# Side-chain swaps in a minibinder for a MarR regulator

The target was a MarR family transcriptional regulator from Streptomyces.

Target sequence: MAPSDDFTVNPALLAHQVDRLGQLLSSATAAAAARVGLTRAEADILRALLRAQDQRLRPTSLAATCGLSSGGTSNIIQRLARSGFVNREANTRDGRSNWVHLTPEGAELTRLVAETVTECHARLLARLPCGTAAHLLQALNTTLAHIDEAGEPTTAGRGN

Starting binder: SLEEAKEEFKKNEELQKFFKKLKKRFSKNQLKKIAKRQADYIKDFASSEEEKEAAKEAEEEFNEIIDDGDGDEIIEFLYFLLKLLEKLAA

Modelled complex:
Amino acid sequence: MAPSDDFTVNPALLAHQVDRLGQLLSSATAAAAARVGLTRAEADILRALLRAQDQRLRPTSLAATCGLSSGGTSNIIQRLARSGFVNREANTRDGRSNWVHLTPEGAELTRLVAETVTECHARLLARLPCGTAAHLLQALNTTLAHIDEAGEPTTAGRGN
Amino acid sequence: SLEEAKEEFKKNEELQKFFKKLKKRFSKNQLKKIAKRQADYIKDFASSEEEKEAAKEAEEEFNEIIDDGDGDEIIEFLYFLLKLLEKLAA
């Protein structure tokens, strides 16, 4: 019993449940974006910009962060720029790099979408038994700290 | 129809709350840009001839409100576009 606690977790079931939860949470983002005429991908680009330093990123960084093709990313940036939610601005010193940055209108729209998503997630989490959401978050944080390839493995805790 | 969408909008408290926030955060000109964005998205999504006709009707209705619509009219039009998009996605 005790020696096999960690080894009795079914990895396929764990992966399935995490994926299912992710799908439920992500549908709130798509629904909130749709209310203002944004696709999920467009909302993701705007959210990435809102979180970035100085609310700007290069198109290649946006494509990588949002998991999009370069052509798809360029098309989305163009549509958002026509709507006044982002600007494309050449880096005058670099000359070859274009920054995409959030306009004030884009930032405000993105904040409203994010508030709506947060409200939807809060309603879902309110259905959980007391403490369940906090325990899940703690477990997820621990899991991601140890297996997240985007960051280096922790050097302070090889004991994990 | 727009009139049917207006009646449905009056009954949907969650969407009224959302669009009230939208109305408070954006000027009338900004709301028109959001409406145009949504109408353009419907055009991009439409593939059948029936869907393309619906997108054309949405564009024509947008053009009718762009100069003279007040904030409430624009918000009701946004709700109409949302319902049309949901139908097209079904």

Every structure and change in binding described here was predicted, and none was measured.

## The binder's second and third helices

The first design swapped the binder's leucine 15 to isoleucine and phenylalanine 18 to glycine. In helix 2, both had touched target Arg35, and Phe18 also reached Val36, Leu112 and Thr116. The complex was predicted to form far less readily than that of the parent, the best design so far. No reliable pose emerged, plausibly because glycine removed a broad hydrophobic contact and weakened the helix.

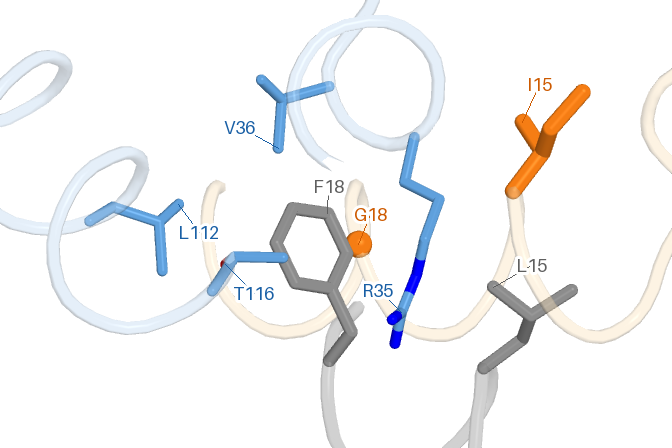
Phenylalanine 18 to glycine and leucine 15 to isoleucine, with old side chains gray, new ones orange, and target Arg35, Val36, Leu112 and Thr116 blue. The close-ups each come from a single predicted structure, whose polar contacts are dashed; the description keeps to bonds found in a majority of the models.

Helix 3 received arginine 37 to valine and glutamine 38 to leucine. Arg37 had paired with target Glu42 and lain against Ser83, near the like-charged Arg79; Gln38 had hydrogen-bonded to the target's Ala34 backbone and touched Gly37. In prediction, this design badly underperformed the parent. Its placement was uncertain, though neither new side chain could have kept the polar contacts.

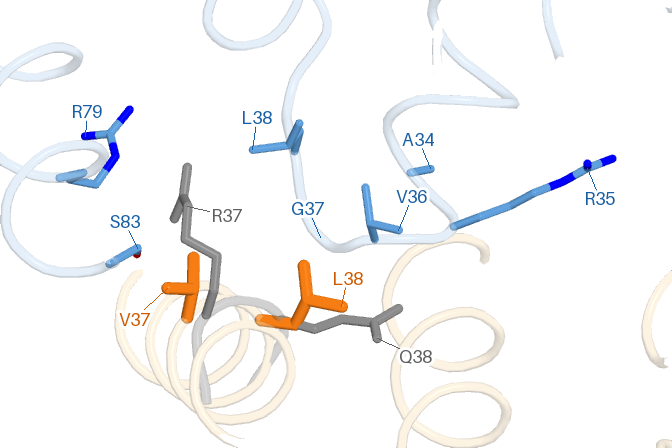
Arginine 37 to valine and glutamine 38 to leucine, laid onto the parent's pose near target Ala34, Gly37, Arg79 and Ser83.

Next came leucine 22 to isoleucine and aspartate 44 to lysine. Leu22 had rested on target Val36 and Leu112, while Asp44 had no lasting contact. The pair appeared highly detrimental to predicted binding. Without a dependable pose, either altered branching or the charge reversal could have been responsible.

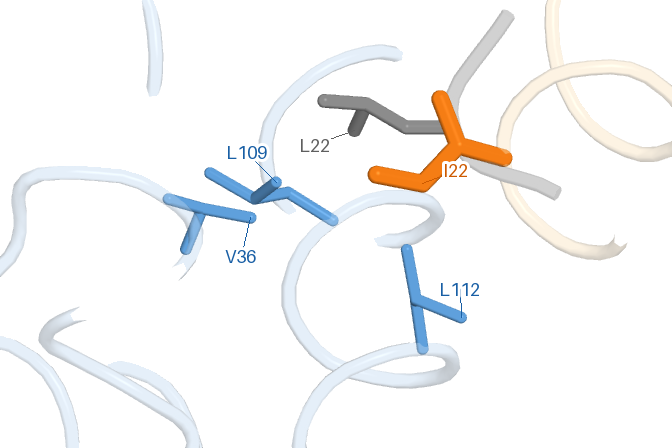
Leucine 22 to isoleucine beside target Val36, Leu109 and Leu112.

Glutamine 38 to serine was tried with alanine 89 to leucine. Gln38 had engaged target Ala34 and Gly37; Ala89, in helix 5, had no steady partner. The modelled result was a large gain in affinity, and this design became the parent. Ser38 only grazed target Val36 and Gly37, Leu89 stayed clear, and binder Phe45 gained contact with target Thr39. A smaller residue 38 may have let helix 3 settle better, but neither swap was tested alone.

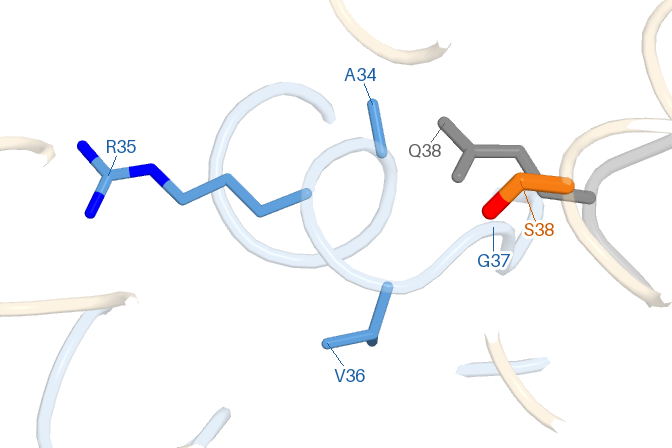
Glutamine 38 to serine beside target Ala34, Val36 and Gly37.

## Around target Val36 and Leu112

Phenylalanine 18 to glutamine accompanied isoleucine 34 to valine. Both original residues had touched target Val36, with Phe18 also covering Arg35, Leu112 and Thr116. In predicted binding, this was a long step backward. No convincing complex formed, perhaps because both swaps removed hydrophobic surface from the same patch.

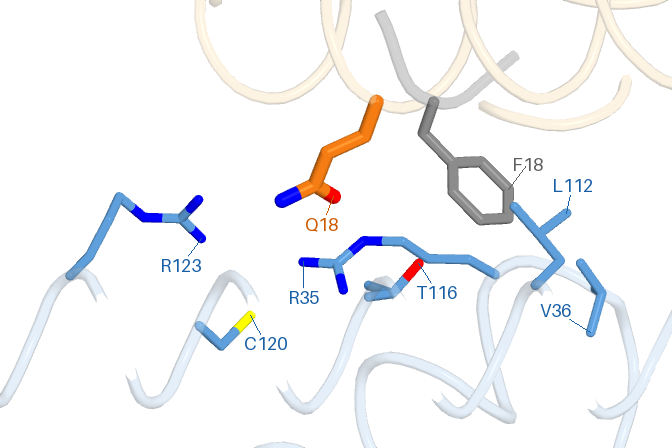
Phenylalanine 18 to glutamine near target Arg35, Val36, Leu112 and Thr116.

Another design combined glutamate 14 to arginine, lysine 21 to valine and lysine 33 to tyrosine. All three had formed salt bridges to the target: Glu14 with Arg35 and Arg123, Lys21 with Glu119, and Lys33 with Glu105. Lys21 had also touched target Leu112. This binder was expected to hold on far less tightly. Its pose was unresolved, but losing those charge pairs and putting arginine near arginines were likely costs.

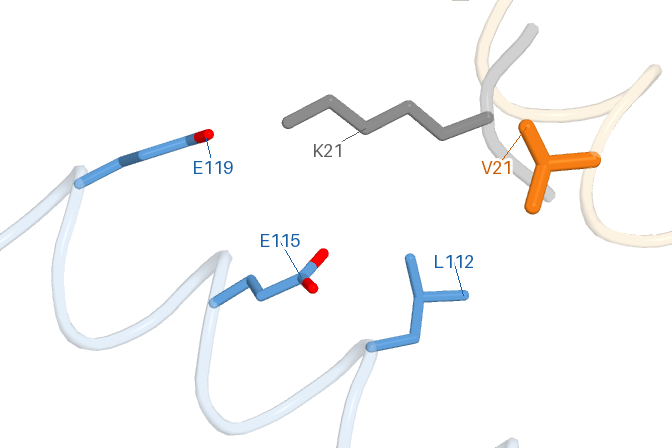
Lysine 21 to valine near target Leu112, Glu115 and Glu119.

Leucine 15 to tyrosine and leucine 22 to tyrosine changed the residues lying against target Arg35 and against Val36 and Leu112, respectively. The complex was computed to form much less readily. No trustworthy placement was found; the rings may have been too bulky.

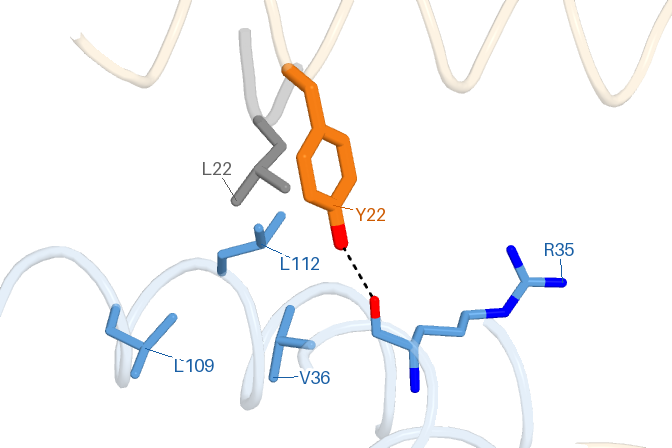
Leucine 22 to tyrosine among target Arg35, Val36, Leu109 and Leu112.

Glutamate 14 to aspartate, leucine 15 to isoleucine and lysine 33 to glutamate came together. On the target, Glu14 had paired with Arg35 and Arg123, Leu15 had touched Arg35, and Lys33 had paired with Glu105. The set underperformed the parent in the model. Asp14 kept both salt bridges, but Ile15 merely brushed Arg35. Glu33 hydrogen-bonded to target Ser83, and binder Gln30 to Glu105. These bonds apparently did not repay the lost packing and charge pair.

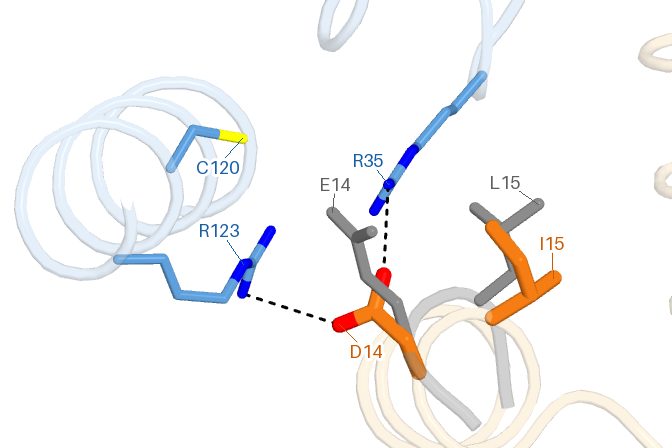
Glutamate 14 to aspartate and leucine 15 to isoleucine near target Arg35 and Arg123.

Leucine 22 to glutamate and lysine 33 to leucine replaced a contact with target Val36 and Leu112 and the salt bridge to target Glu105. The swaps appeared very harmful to predicted binding. No pose was credible, consistent with the expense of burying a charge against hydrocarbon side chains.

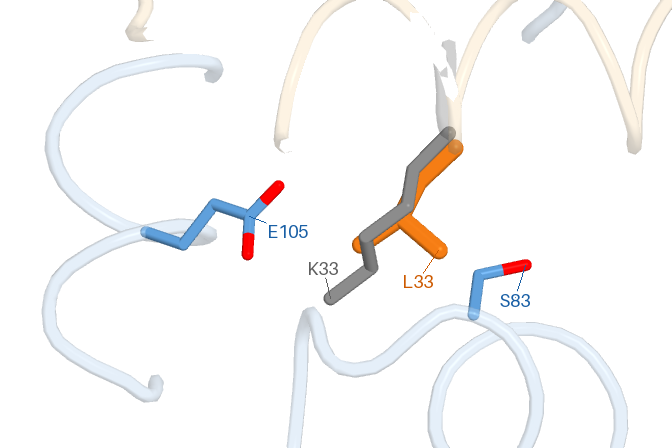
Lysine 33 to leucine, laid onto the parent's pose near target Ser83 and Glu105.

## Around target Arg35

One design carried phenylalanine 18 to tryptophan, phenylalanine 19 to proline and phenylalanine 45 to leucine. Phe18 had spanned target Arg35, Val36, Leu112 and Thr116, Phe19 had skimmed Arg35, and Phe45 had touched Thr39. The prediction was a large loss in affinity. Trp18 retained only Arg35 and Val36, and the other two made no steady contact. Binder Arg25 gained target Leu112, but Glu14 and Leu15 lost their links to target Arg35, and Lys33 its bridge to Glu105. Proline, lacking a backbone NH, may have distorted helix 2.

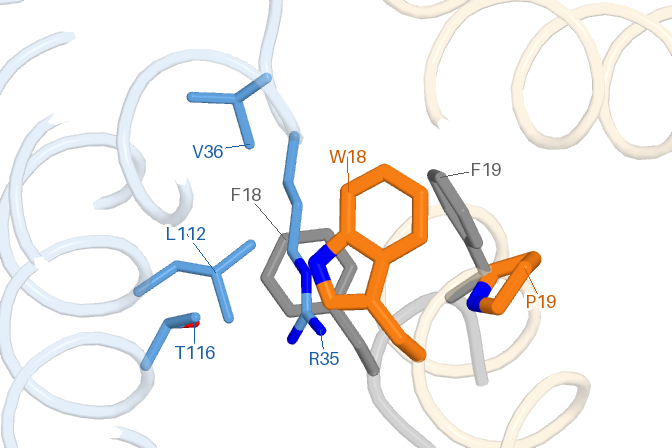
Phenylalanine 18 to tryptophan and phenylalanine 19 to proline near target Arg35, Val36, Leu112 and Thr116.

Glutamate 14 to glutamine was paired with leucine 82 to glutamate. Glu14 had bridged target Arg35 and Arg123; Leu82, in helix 5, had rested on Ala34 and Arg35. Modelled binding took a step backward. Gln14 hydrogen-bonded to Arg123, Glu82 kept its packing and added a salt bridge to Arg35, and binder Phe19 leaned on Arg35. The new charge pair perhaps failed to offset those surrendered.

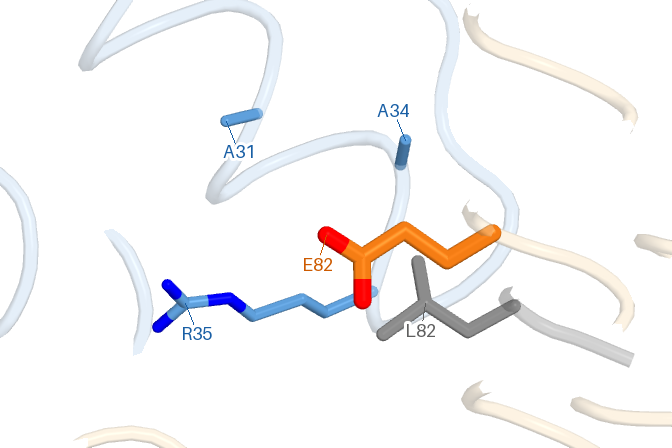
Leucine 82 to glutamate beside target Ala31, Ala34 and Arg35.

Glutamate 14 to tyrosine and lysine 21 to tyrosine replaced the partner of target Arg35 and Arg123 and the partner of Glu119 and Leu112. The binder was predicted to bind less tightly. Tyr14 hydrogen-bonded to Arg35 and touched Glu119 and Arg123. Tyr21 kept Leu112, but binder Leu22 lost it. Aromatic packing seemed a poor substitute for complementary charge here.

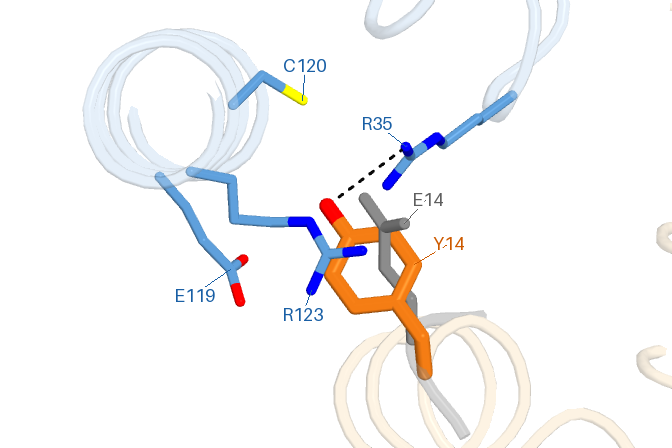
Glutamate 14 to tyrosine near target Arg35, Glu119 and Arg123.

Glutamate 14 to serine went with serine 38 to threonine. Glu14 had held target Arg35 and Arg123, while Ser38 had lightly touched Val36 and Gly37. The complex was expected to form less readily. Ser14 scarcely reached Arg35, and Thr38 pressed on Gly37. Lost salt bridges or crowding by the added methyl could explain the decline.

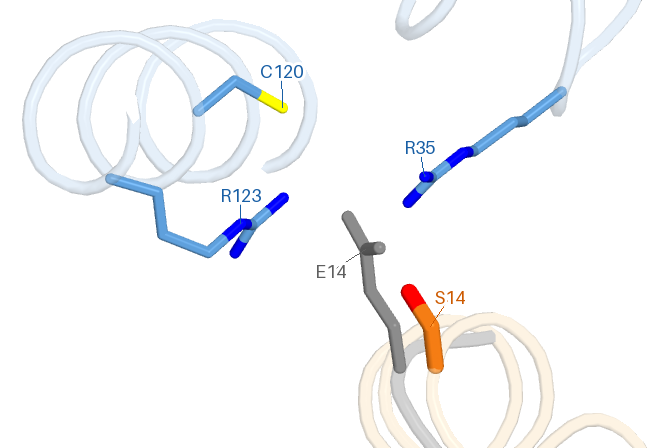
Glutamate 14 to serine near target Arg35 and Arg123.

## The loop and the surface near target Phe85

Phenylalanine 26 to arginine was combined with leucine 82 to glutamine. Phe26, in a loop, had covered target Glu105, Glu108 and Leu109; Leu82 had touched Ala34 and Arg35. The design fell far short of the parent in prediction. Arg26 still touched Leu109 and bonded to both the backbone and carboxylate of Glu105, while Gln82 kept the old contacts. Binder Lys21 gained a bridge to target Glu115, and Glu14 packing against Arg123. Such polar gains probably could not replace the hydrophobic cover.

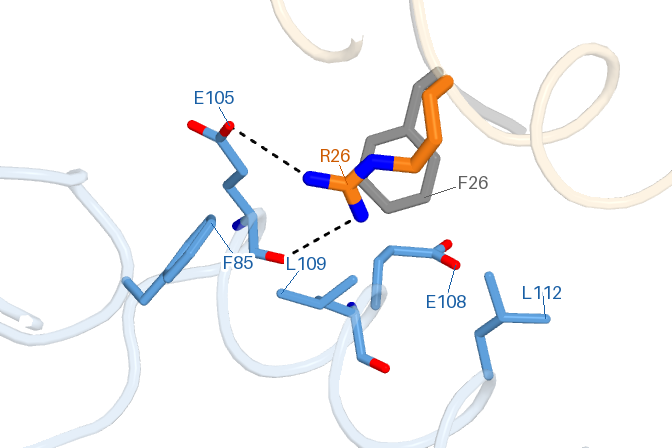
Phenylalanine 26 to arginine near target Glu105, Glu108 and Leu109.

Isoleucine 34 to tryptophan and serine 38 to histidine altered two residues that had faced target Val36. They appeared strongly detrimental to computed binding. Both rings met target Phe85 instead, and Trp34 also reached Leu109. Binder Lys33 lost target Glu105 and Phe45 lost Thr39, suggesting that the bulk had displaced helix 3.

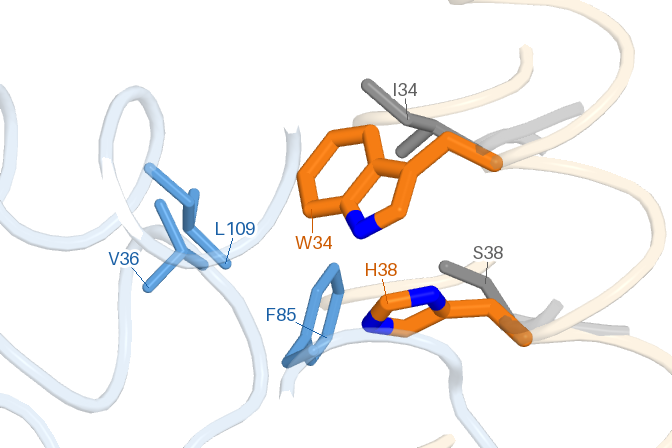
Isoleucine 34 to tryptophan and serine 38 to histidine near target Val36, Phe85 and Leu109, with the parent laid onto the new pose.

## Across the three contacting helices

Phenylalanine 18 to glutamate came with glutamine 30 to tyrosine. Phe18 had lain across target Arg35, Val36, Leu112 and Thr116, and Gln30 against Glu105. The model pointed to a steep loss in affinity. No firm pose resulted; a carboxylate probably suited the hydrophobic part of that site poorly.

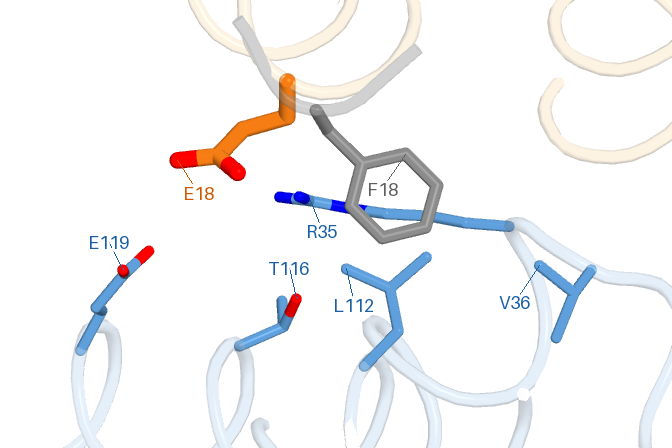
Phenylalanine 18 to glutamate, laid onto the parent's pose near target Arg35, Val36, Leu112 and Thr116.

Phenylalanine 45 to methionine was joined by glutamate 86 to glutamine. Phe45 had touched target Thr39, and Glu86 had no regular partner. In predicted binding this was an improvement, and the design became the parent. Neither new residue held a steady contact, so the contacts left the gain unexplained.

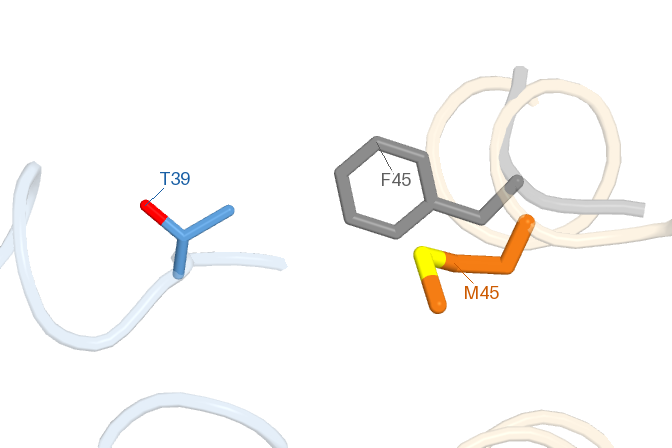
Phenylalanine 45 to methionine near target Thr39.

Leucine 15 to glutamine, arginine 37 to methionine and leucine 82 to aspartate were made together. Both leucines had touched target Arg35, and Leu82 also Ala34. In this parent, Arg37 had paired with target Glu42, hydrogen-bonded to Ser83 and the Gly37 and Arg79 backbones, and touched Leu38. The binder was predicted to bind more tightly, and all three swaps were kept.

Gln15 hydrogen-bonded to Arg35, Asp82 formed a salt bridge with it, and Met37 nestled against target Gly37, Leu38, Ser83 and Phe85. Binder Arg25, Lys33 and Tyr41 gained target Leu112, Ser83 and Ala34, respectively. Meanwhile binder Glu14 lost its bridge to Arg35, and Phe18 lost Val36 and Leu112. New polar partners for Arg35 and a flexible hydrophobic residue 37 may have outweighed those losses, though their shares were not separable.

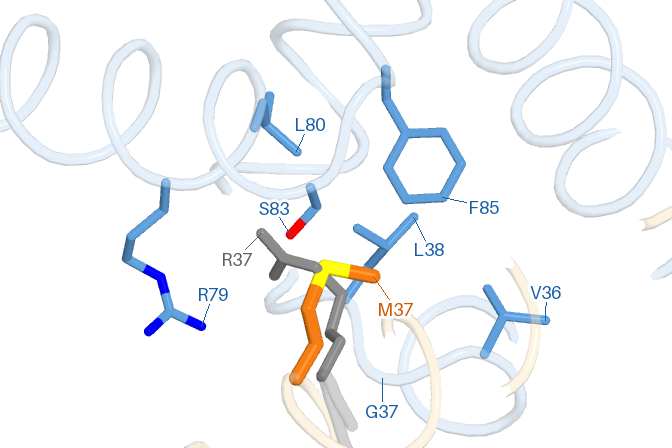
Arginine 37 to methionine among target Gly37, Leu38, Ser83 and Phe85.

## What the predictions favored

That design was the best overall, with a confidently modelled interface and far better predicted binding than the start. It carried Gln15, Met37, Ser38, Met45, Asp82, Gln86 and Leu89.

Final binder: SLEEAKEEFKKNEEQQKFFKKLKKRFSKNQLKKIAKMSADYIKDMASSEEEKEAAKEAEEEFNEIIDDGDGDEIIEFLYFLDKLLQKLLA

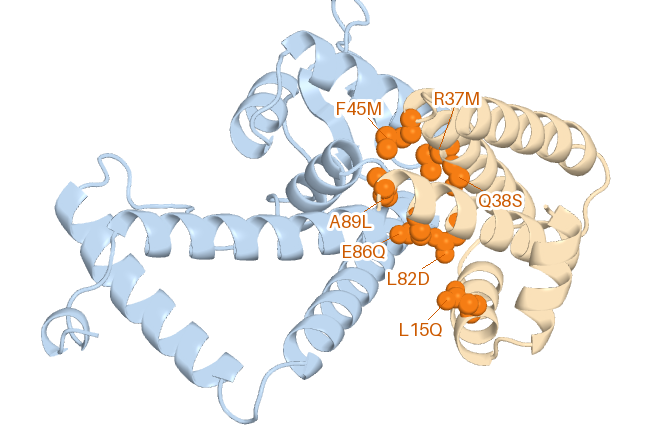
The final complex, with the target pale blue, the binder pale orange and side chains differing from the start as orange spheres.

Because swaps always came in groups, these preferences were inferences. The predictions favored hydrophobic binder residues against target Val36, Leu109 and Leu112, supplied by Leu22, Phe26 and Ile34. Around them, binder Lys21 and Arg25 met target Glu115, Arg25 also met Glu108, and Gln30 hydrogen-bonded to Glu105.

Target Arg35 was best served by binder Phe18 for packing, Gln15 for hydrogen bonding and Asp82 for charge, although glutamate at 82 had not sufficed alongside Gln14. Nearby, binder Leu85 and Gln86 contacted target Ala34 and Ala31. Along helix 3, the predictions favored methionine at 37 and a small serine at 38, which ended up hydrogen-bonded to the target's Gly37 backbone, with binder Tyr41 covering target Ala34, Leu38 and Thr39.

Every design that replaced binder Glu14, Phe18, Leu22 or Lys33 fared worse. The predictions also argued against charge at binder positions 18, 22 and 26, bulky rings at 22, 34 and 38, and proline within helix 2.